# Shaping a Minibinder Against an ATP-Binding Cassette Domain

The target was an ATP-binding cassette domain-containing protein from Fructilactobacillus sanfranciscensis.

Target sequence: MLKLSGIKMDFDTPVLRNINLQVSANERIAFLGSNGAGKTTLVRIISGSLKPTSGTVERNYNQNLDFGLMTKENTLIESFRVSEMIELTISLNKLTNVNIDEVLNEFGLLDKKKQFVSALSGGQKRKLDLLISSIKPSKLLILDEPTVGMDLETIDFFWRYMDQIKGTVITITHDFNQIDHYFD

Starting binder, 64 residues: QKYIDEKLELELNDDGTVTMKFKSYEFYFDKNLDIISAIDVKKGKKIKVTFSQFKFFILAIFYN

Folding the sequences together gives this model.
């Protein structure tokens, strides 16, 4: 479903030298380690926001319709209420028959529905990021450090939620304790 | 070219820029679909926006 061939990326210095990667449909894949610059650059190339210096990207999915991304940094609108973030996401994705209260309750955020995003904890913002990035079904979902800022109970919820996601999921993480649960 | 539903209005302008209206908010995007500015029209105040997924949604709506 995704194939990277001979991917090279040079800025002022080489960041990616010769990346070859093949990802099949319906896989769970982890990228481990602390090399943030290389992993961030690779995520941007896969997402299409950065053109590689050389090499090819082959996609057997619609990059505009079938791709989801949860970024490393929170990208929420801080001045929005939680409900407004969900409503915007539903509208942008043309989703119908979504019960906002049920979705928020599933993520443990129902009592925060009317709160400003700026008032959420780091872990609550990460849960909201996950909700927004995954509410539309996708063929490929990239999660960049998704459990950072989550407590143990929230991390447990995250892995149960990951079991329900269809399609291929690529998780960028430096947390080795989570590897054996869900990755091929 | 224009997309309208109950809560959201998107317009692809002739010059390739995009205007989005959502509730009391208006968002302006350049030809690369990067956010230029966002305004709470009811309060007359510019708001800070770091939501990076707009481009993917706009492309899906107008260029799918």
């Amino acid at each position: 479903m995704l194939k990277l061939s001979g991917i090279k990326m040079d800025f002022d210095t080489p960041v990616l030298r010769n990346i070859n990667l093949q990802v099949s449909a319906n896989e769970r894949i982890a990228f481990l380690g602390s090399n943030g610059a290389g992993k961030t650059t690779l995520v941007r190339i896969i997402s299409g926001s950065l053109k590689p210096t050389s090499g090819t990207v082959e996609r057997n999915y619609n990059q505009n319709l079938d791709f989801g991304l949860m970024t490393k940094e929170n990208t929420l609108i801080e001045s929005f209420r939680v409900s407004e973030m969900i409503e915007l996401t539903i509208s942008l994705n043309k989703l119908t028959n979504v019960n906002i209260d049920e979705v928020l309750n599933e993520f443990g955020l129902l009592d925060k529905k009317k709160q400003f995003v700026s008032a959420l904890s780091g872990g609550q913002k990460r849960k909201l990021d996950l909700l927004i990035s995954s509410i539309k079904p996708s063929k490929l979902l990239i999660l960049d450090e998704p459990t950072v800022g989550m407590d143990l109970e929230t991390i447990d919820f995250f892995w149960r939620y990951m079991d329900q996601i269809k399609g291929t999921v690529i998780t960028i993480t430096h947390d080795f304790n989570q590897i054996d649960h869900y990755f091929d | 070219q224009k997309y309208i539903d109950e809560k959201l209005e998107l317009e692809l302008n002739d010059d390739g820029t995009v205007t989005m209206k959502f509730k009391s908010y208006e968002f302006y995007f350049d030809k690369n679909l990067d956010i230029i500015s966002a305004i709470d029209v009811k309060k007359g105040k510019k708001i800070k926006v770091t939501f990076s997924q707009f481009k993917f949604f706009i492309l899906a709506i107008f260029y799918n």

The target's site included a helical stretch bearing hydrophobic Met85, Leu88 and Leu92 alongside acidic Glu84 and Glu87. Around it lay a loop from Thr75 to Phe80, another containing Gln63 and Asn64, and helical Ile132 and Ser133.

All structures and binding effects below came from prediction, and none from experiment. Each step altered the reference, meaning the best design so far, and every changed residue belonged to the binder.

## Step 1: K7N and T50N

Both changes lay in loops. Lys7 had formed a salt bridge with target Glu87, and Thr50 a hydrogen bond to the backbone of target Leu76.

The pair came out ahead in the prediction and became the reference. Asn7 only grazed target Ser91, while Asn50 bonded to the target backbone at Asn74 and paired backbone to backbone with Leu76. These bonds may have offset the lost salt bridge, although neither change was tested alone.

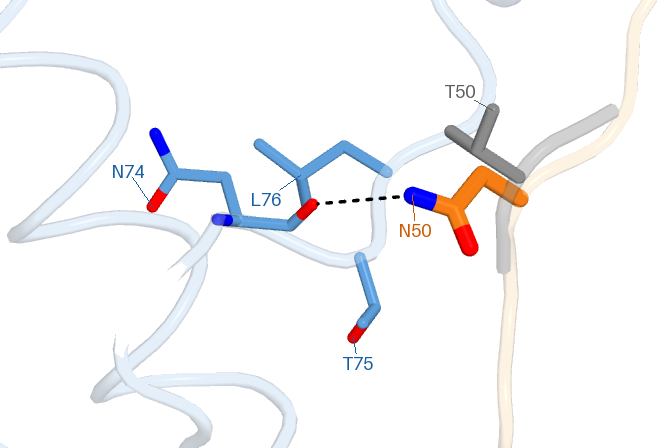
T50N beside target Asn74, Thr75 and Leu76, with the old side chain gray, the new one orange and target residues blue. Throughout, dashed lines are the polar contacts of just the one model drawn; only those that persist from model to model count as bonds in the text.

## Step 2: F27W and F54I

Phe27, on the fourth strand, had lightly touched target Ile77 and Phe80. Helical Phe54 had rested against target Leu88 and Leu92.

The modelled interface deteriorated sharply, and the reference stood. Trp27 reached target Ile77 and Leu88, Ile54 kept only Leu92, and binder Tyr25 lost target Glu84. The bulky indole or the β-branched isoleucine may have disturbed the fit.

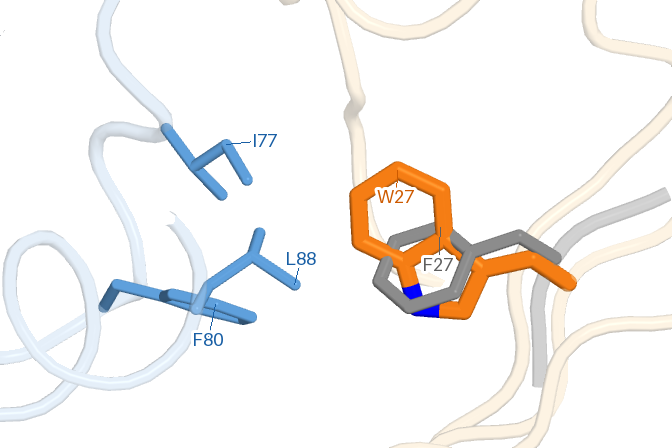
F27W with target Ile77, Phe80 and Leu88.

## Step 3: F22Y and Q53W

Phe22, on the third strand, had packed against target Phe80, Glu87 and Leu88. Helical Gln53 had hydrogen-bonded to target Asn93 and the Ile132 backbone.

Predicted binding was greatly reduced, so neither change was kept. Tyr22 bonded to the backbone of target Leu88 but lost Phe80 and Glu87. Trp53 traded polar bonds for packing on target Thr89, Leu92 and Ile132. Both larger side chains may have been hard to accommodate.

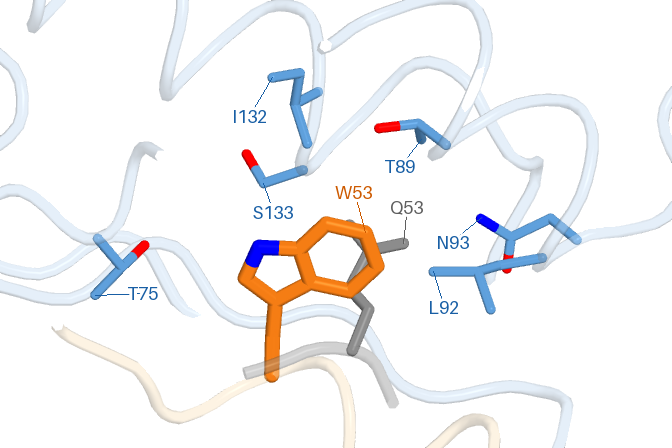
Q53W among target Thr75, Thr89, Leu92, Asn93, Ile132 and Ser133.

## Step 4: Q53R and F54L

These helix neighbors had served different roles, Gln53 bonding to target Asn93 and Ile132, and Phe54 covering target Leu88 and Leu92.

The predicted effect was negative, and the pair was dropped. Arg53 made a salt bridge with target Asp129 and hydrogen bonds to Thr75, Ser133 and the Leu69 backbone, while Leu54 retained only Leu92. Burying a charge can cost more than its bonds repay, but the contacts alone did not explain the decline.

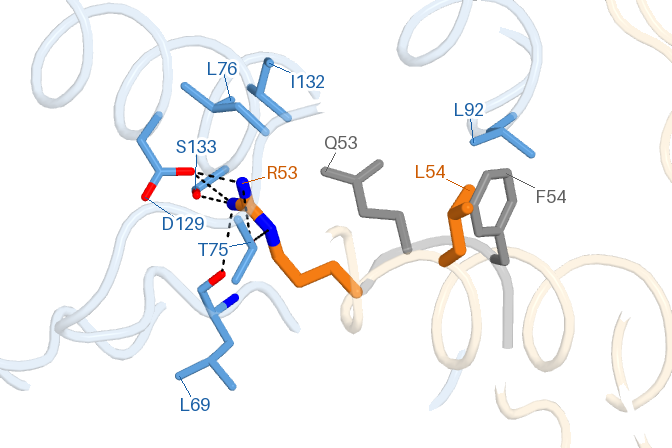
Q53R and F54L with target Leu69, Thr75, Leu92, Asp129, Ile132 and Ser133.

## Step 5: F54L and F56Q

Two helix phenylalanines were replaced. Phe54 had contacted target Leu88 and Leu92, and Phe56 target Phe67.

The modelled interface improved, making this the reference. Leu54 scarcely reached target Leu92, but Gln56 hydrogen-bonded to the target backbone at Gln63 and Asn64. An amide plausibly suited that loop better than a ring did. Since F54L also appeared in step 4, its companion change apparently made the difference.

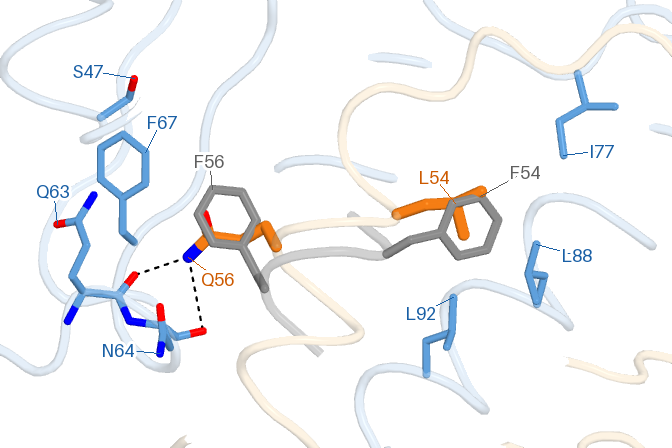
F56Q and F54L with target Gln63, Asn64, Phe67, Leu88 and Leu92.

## Step 6: M20Y and F51Q

Met20, on the third strand, had touched target Leu88. Loop residue Phe51 had nestled among target Ile77, Met85, Leu88 and Ile132.

This variant fell far behind in the prediction and was discarded. It could not be placed reliably on the target. A polar amide probably suited the hydrophobic pocket poorly, though Tyr20 may also have interfered.

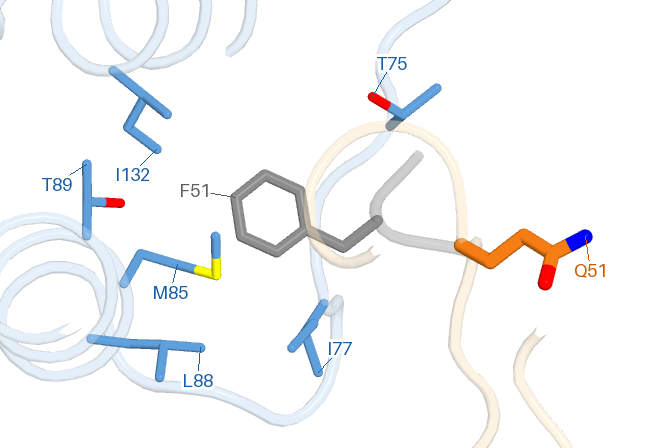
F51Q laid onto the earlier design's pose, near target Ile77, Met85, Leu88 and Ile132.

## Step 7: L8V, Y25F and I35S

On the strands, Leu8 had met target Ser91 and Leu92, and Tyr25 target Phe80. Loop residue Ile35 had no consistent target partner.

Predicted binding was essentially unchanged, and the reference stayed. Val8 kept target Ser91, Phe25 kept Phe80, and Ser35 still made no stable contact. Binder Leu10 took up target Leu92, perhaps compensating for the shorter valine.

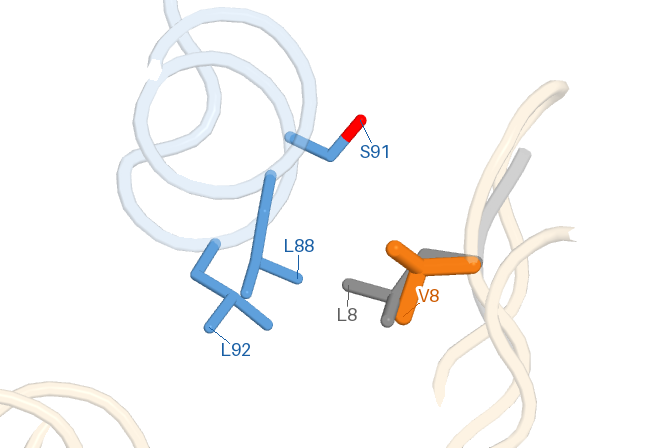
L8V beside target Leu88, Ser91 and Leu92.

## Step 8: D5L, Q56L and F57W

Loop residue Asp5 had hydrogen-bonded to target Ser91. In the helix, Gln56 had bonded to the target backbone at Gln63 and Asn64, and Phe57 had covered target Thr89, Leu92 and Asn93.

The trio was predicted to be harmless but no better, and was not adopted. Leu5 leaned on target Ser91, and Leu56 lost the backbone bonds. Trp57 added target Ile132 and a hydrogen bond to Asn93, so gains and losses may have cancelled.

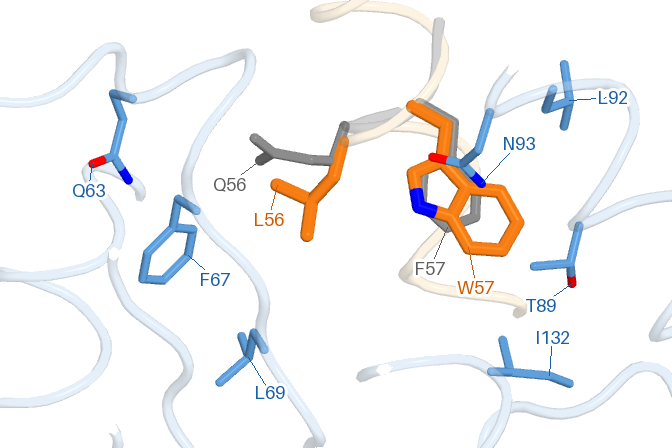
F57W and Q56L with target Gln63, Phe67, Thr89, Leu92, Asn93 and Ile132.

## Step 9: L8A, F57M and L59K

Leu8 had packed against target Ser91 and Leu92, and Phe57 against target Thr89, Leu92 and Asn93. Helical Leu59 had just brushed target Asn64.

The predicted effect was positive, and all three changes entered the reference. Ala8 made little contact, Met57 held target Leu92 and Asn93, and Lys59 lay against target Asn64. Binder Leu10 and Met20 now reached target Leu92, suggesting that slimmer side chains let their neighbors settle closer.

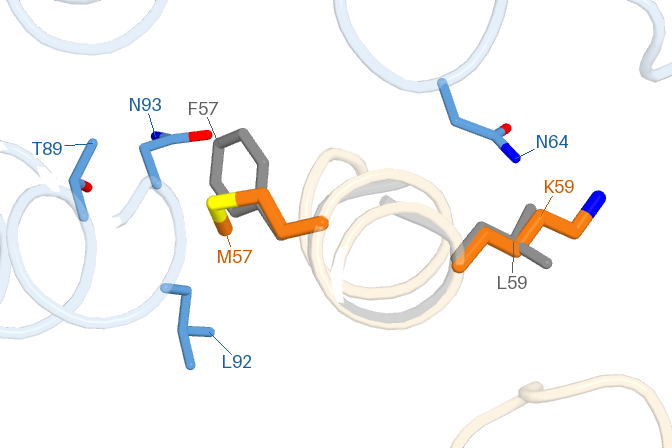
F57M and L59K with target Asn64, Thr89, Leu92 and Asn93.

## Step 10: D5N, F51Y and Q53Y

Asp5 had bonded to target Ser91, and Gln53 to target Ser133. Phe51 had filled the pocket formed by target Ile77, Met85, Leu88 and Ile132.

Predicted binding was reduced, leaving the reference in place. Asn5 bonded to the backbone of target Ser91. Tyr51 gained a hydrogen bond to target Thr89 but lost Ile132, which Tyr53 now touched along with Leu69. The two tyrosines may have crowded this region.

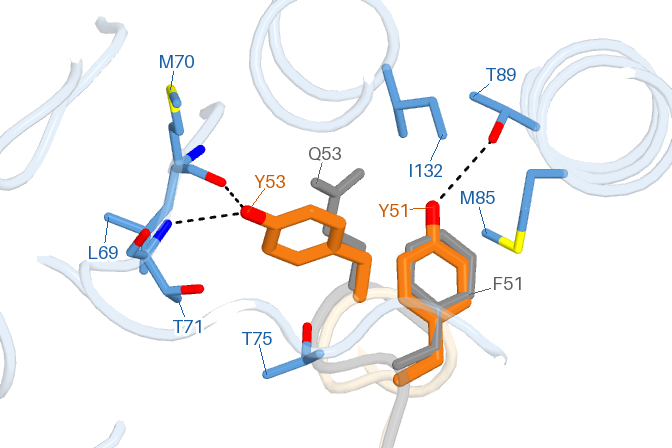
F51Y and Q53Y with target Leu69, Thr75, Met85, Thr89 and Ile132.

## Step 11: F22N and F27G

Phe22 had spanned target Phe80, Glu84, Glu87 and Leu88, while Phe27 had covered target Ile77 and Phe80.

The pair was predicted to be very harmful and was rejected. No dependable binding arrangement emerged. Removing both rings probably stripped the hydrophobic cover from target Phe80, and glycine may also have weakened the binder's strand.

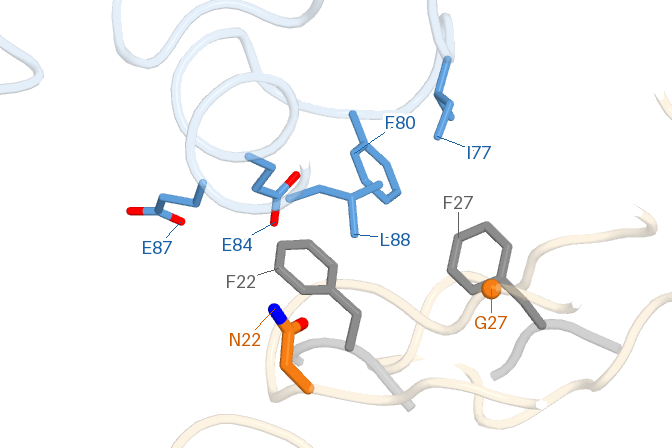
F22N and F27G laid onto the earlier design's pose, near target Ile77, Phe80, Glu84, Glu87 and Leu88.

## Step 12: N7H, M20D and F27Y

Asn7 had skimmed target Glu87 and Ser91. Met20 had rested on target Leu88 and Leu92, and Phe27 on target Ile77 and Phe80.

The design came out far behind in the prediction and was set aside, its position on the target uncertain. A carboxylate facing two leucines was a plausible cause, although the other changes could have contributed.

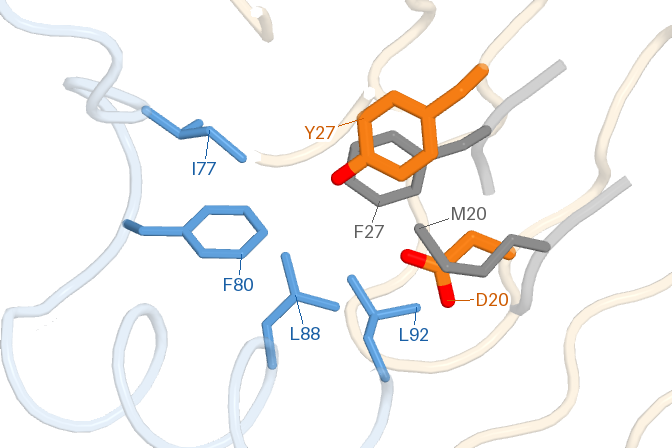
F27Y and M20D with target Ile77, Phe80, Leu88 and Leu92.

## Step 13: D5L, S52Q and Q53I

All three original residues had made hydrogen bonds to the target: Asp5 to Ser91, loop residue Ser52 to Thr75, and Gln53 to Ser133.

The modelled interface deteriorated, and the reference held. Leu5 shifted to target Leu92 and Lys94, Gln52 merely packed against Thr75, and Ile53 hardly reached Leu69 or Ile132. D5L had been tolerated in step 8, which pointed tentatively to the lost bonds of Ser52 or a poor fit of Ile53.

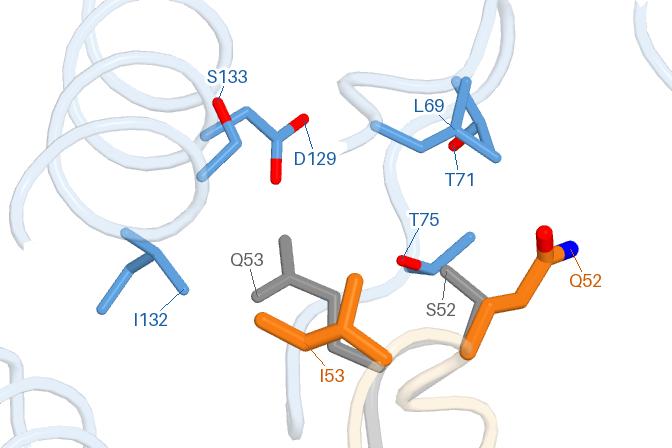
S52Q and Q53I with target Leu69, Thr75, Asp129, Ile132 and Ser133.

## Step 14: I61K and Y63Q

Helical Ile61 had sat against target Leu92, and loop residue Tyr63 had only glanced target Asn64.

The changes were predicted to be harmful and were not retained. Lys61 bonded to target Ser91 and touched Leu92 and Lys94, while binder Gln63 packed against target Asn64. Binder Tyr3 and Asp5 lost their bonds to target Ser91, so the lysine may have displaced useful partners.

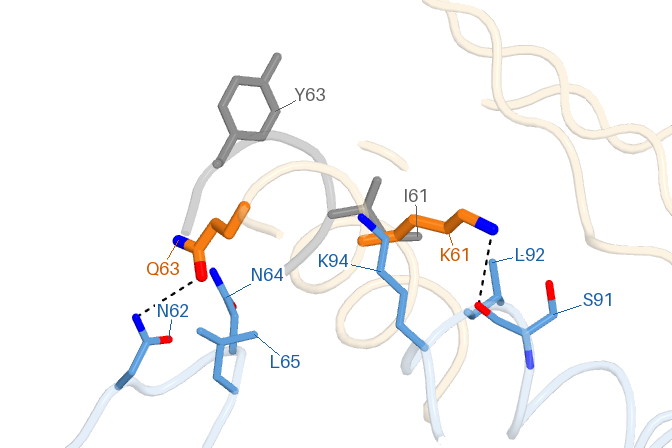
I61K and Y63Q with target Asn64, Ser91, Leu92 and Lys94.

## Step 15: K23D, V49Y and M57E

In the loops, Lys23 had touched target Glu84 and formed a salt bridge with Glu87, and Val49 had contacted target Ile77. Met57 had lain on target Leu92 and Asn93.

The predicted effect was strongly negative, so the reference remained. Asp23 brought negative charge close to target Glu84, Tyr49 found no lasting partner, and Glu57 bonded to target Asn93 while still touching Leu92. Binder Phe51 also lost part of its pocket. Charge repulsion probably contributed, though it was not isolated.

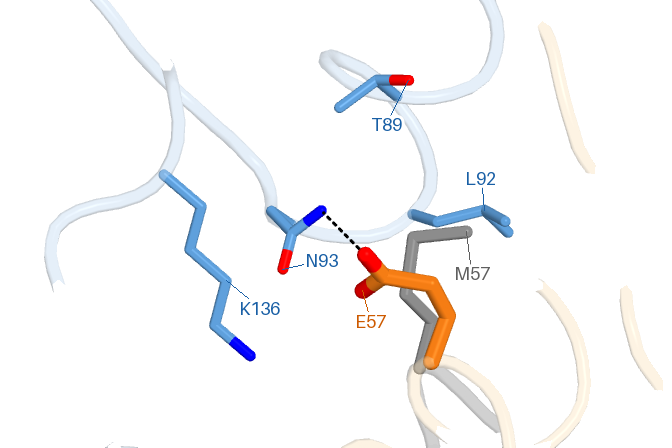
M57E with target Thr89, Leu92, Asn93 and Lys136.

## Step 16: N7M, F22M and I61L

Asn7 had made faint contact with target Glu87 and Ser91. Phe22 had covered target Phe80, Glu84, Glu87 and Leu88, and Ile61 target Leu92.

The variant came out behind in the prediction and was dropped. Met7 packed more fully, Met22 kept the ring's partners, and Leu61 added target Lys94, so these contacts offered no clear explanation. Binder Phe51 and Ser52 did lose backbone bonds to target Thr75, hinting at a shifted fit.

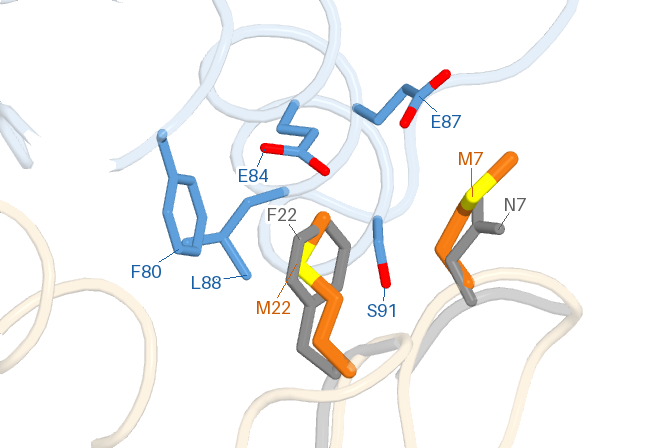
F22M and N7M with target Phe80, Glu84, Glu87, Leu88 and Ser91.

## Step 17: E9V and Q53M

Glu9, on the second strand, had made no regular target contact. Gln53 had hydrogen-bonded to target Ser133.

Predicted binding stayed about level, and the reference was kept. Val9 likewise found no partner, while Met53 packed against target Ile132 and Ser133. A flexible, uncharged side chain of similar size apparently could replace glutamine without its hydrogen bond.

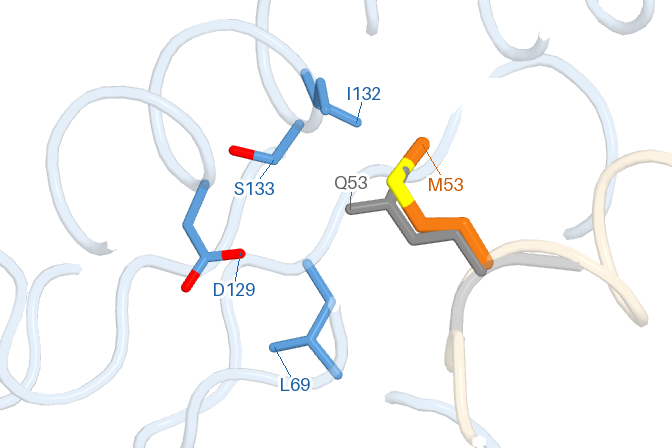
Q53M with target Leu69, Asp129, Ile132 and Ser133.

## The resulting design

The best design was the reference from step 9, carrying K7N, L8A, T50N, F54L, F56Q, F57M and L59K. It came out far ahead of the start in the prediction, with a confidently modelled interface.

Final sequence: QKYIDENAELELNDDGTVTMKFKSYEFYFDKNLDIISAIDVKKGKKIKVNFSQLKQMIKAIFYN

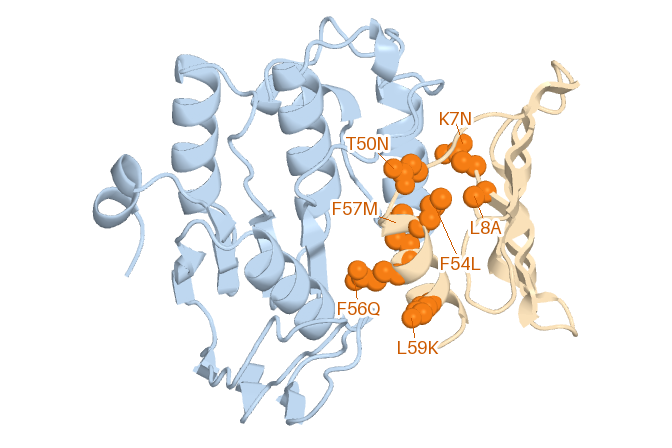
The whole final complex, with the target pale blue, the binder pale orange and side chains differing from the start as orange spheres.

## What the target wants from a binder

Because changes came in groups, preferences at individual positions remained inferences. The predictions favored a hydrophobic center: binder Phe51 among target Ile77, Met85, Leu88 and Ile132, Phe22 and Phe27 against target Phe80, and Met20 over target Leu88 and Leu92. Binder Met57 and Ile61 added cover on target Leu92.

Around that center, they favored positive Lys23 facing target Glu84 and Glu87, small polar Ser52 at target Thr75, and Gln56 along the target's Gln63 and Asn64 backbone, although leucine there was tolerated in one combination. Position 53 suited glutamine or methionine.

They disfavored designs with polar replacements at 20, 22, 27 or 51, an acid beside the target's glutamates, or an aromatic, charged or β-branched residue at 53. Extra hydrogen bonds or salt bridges did not by themselves ensure better predicted binding.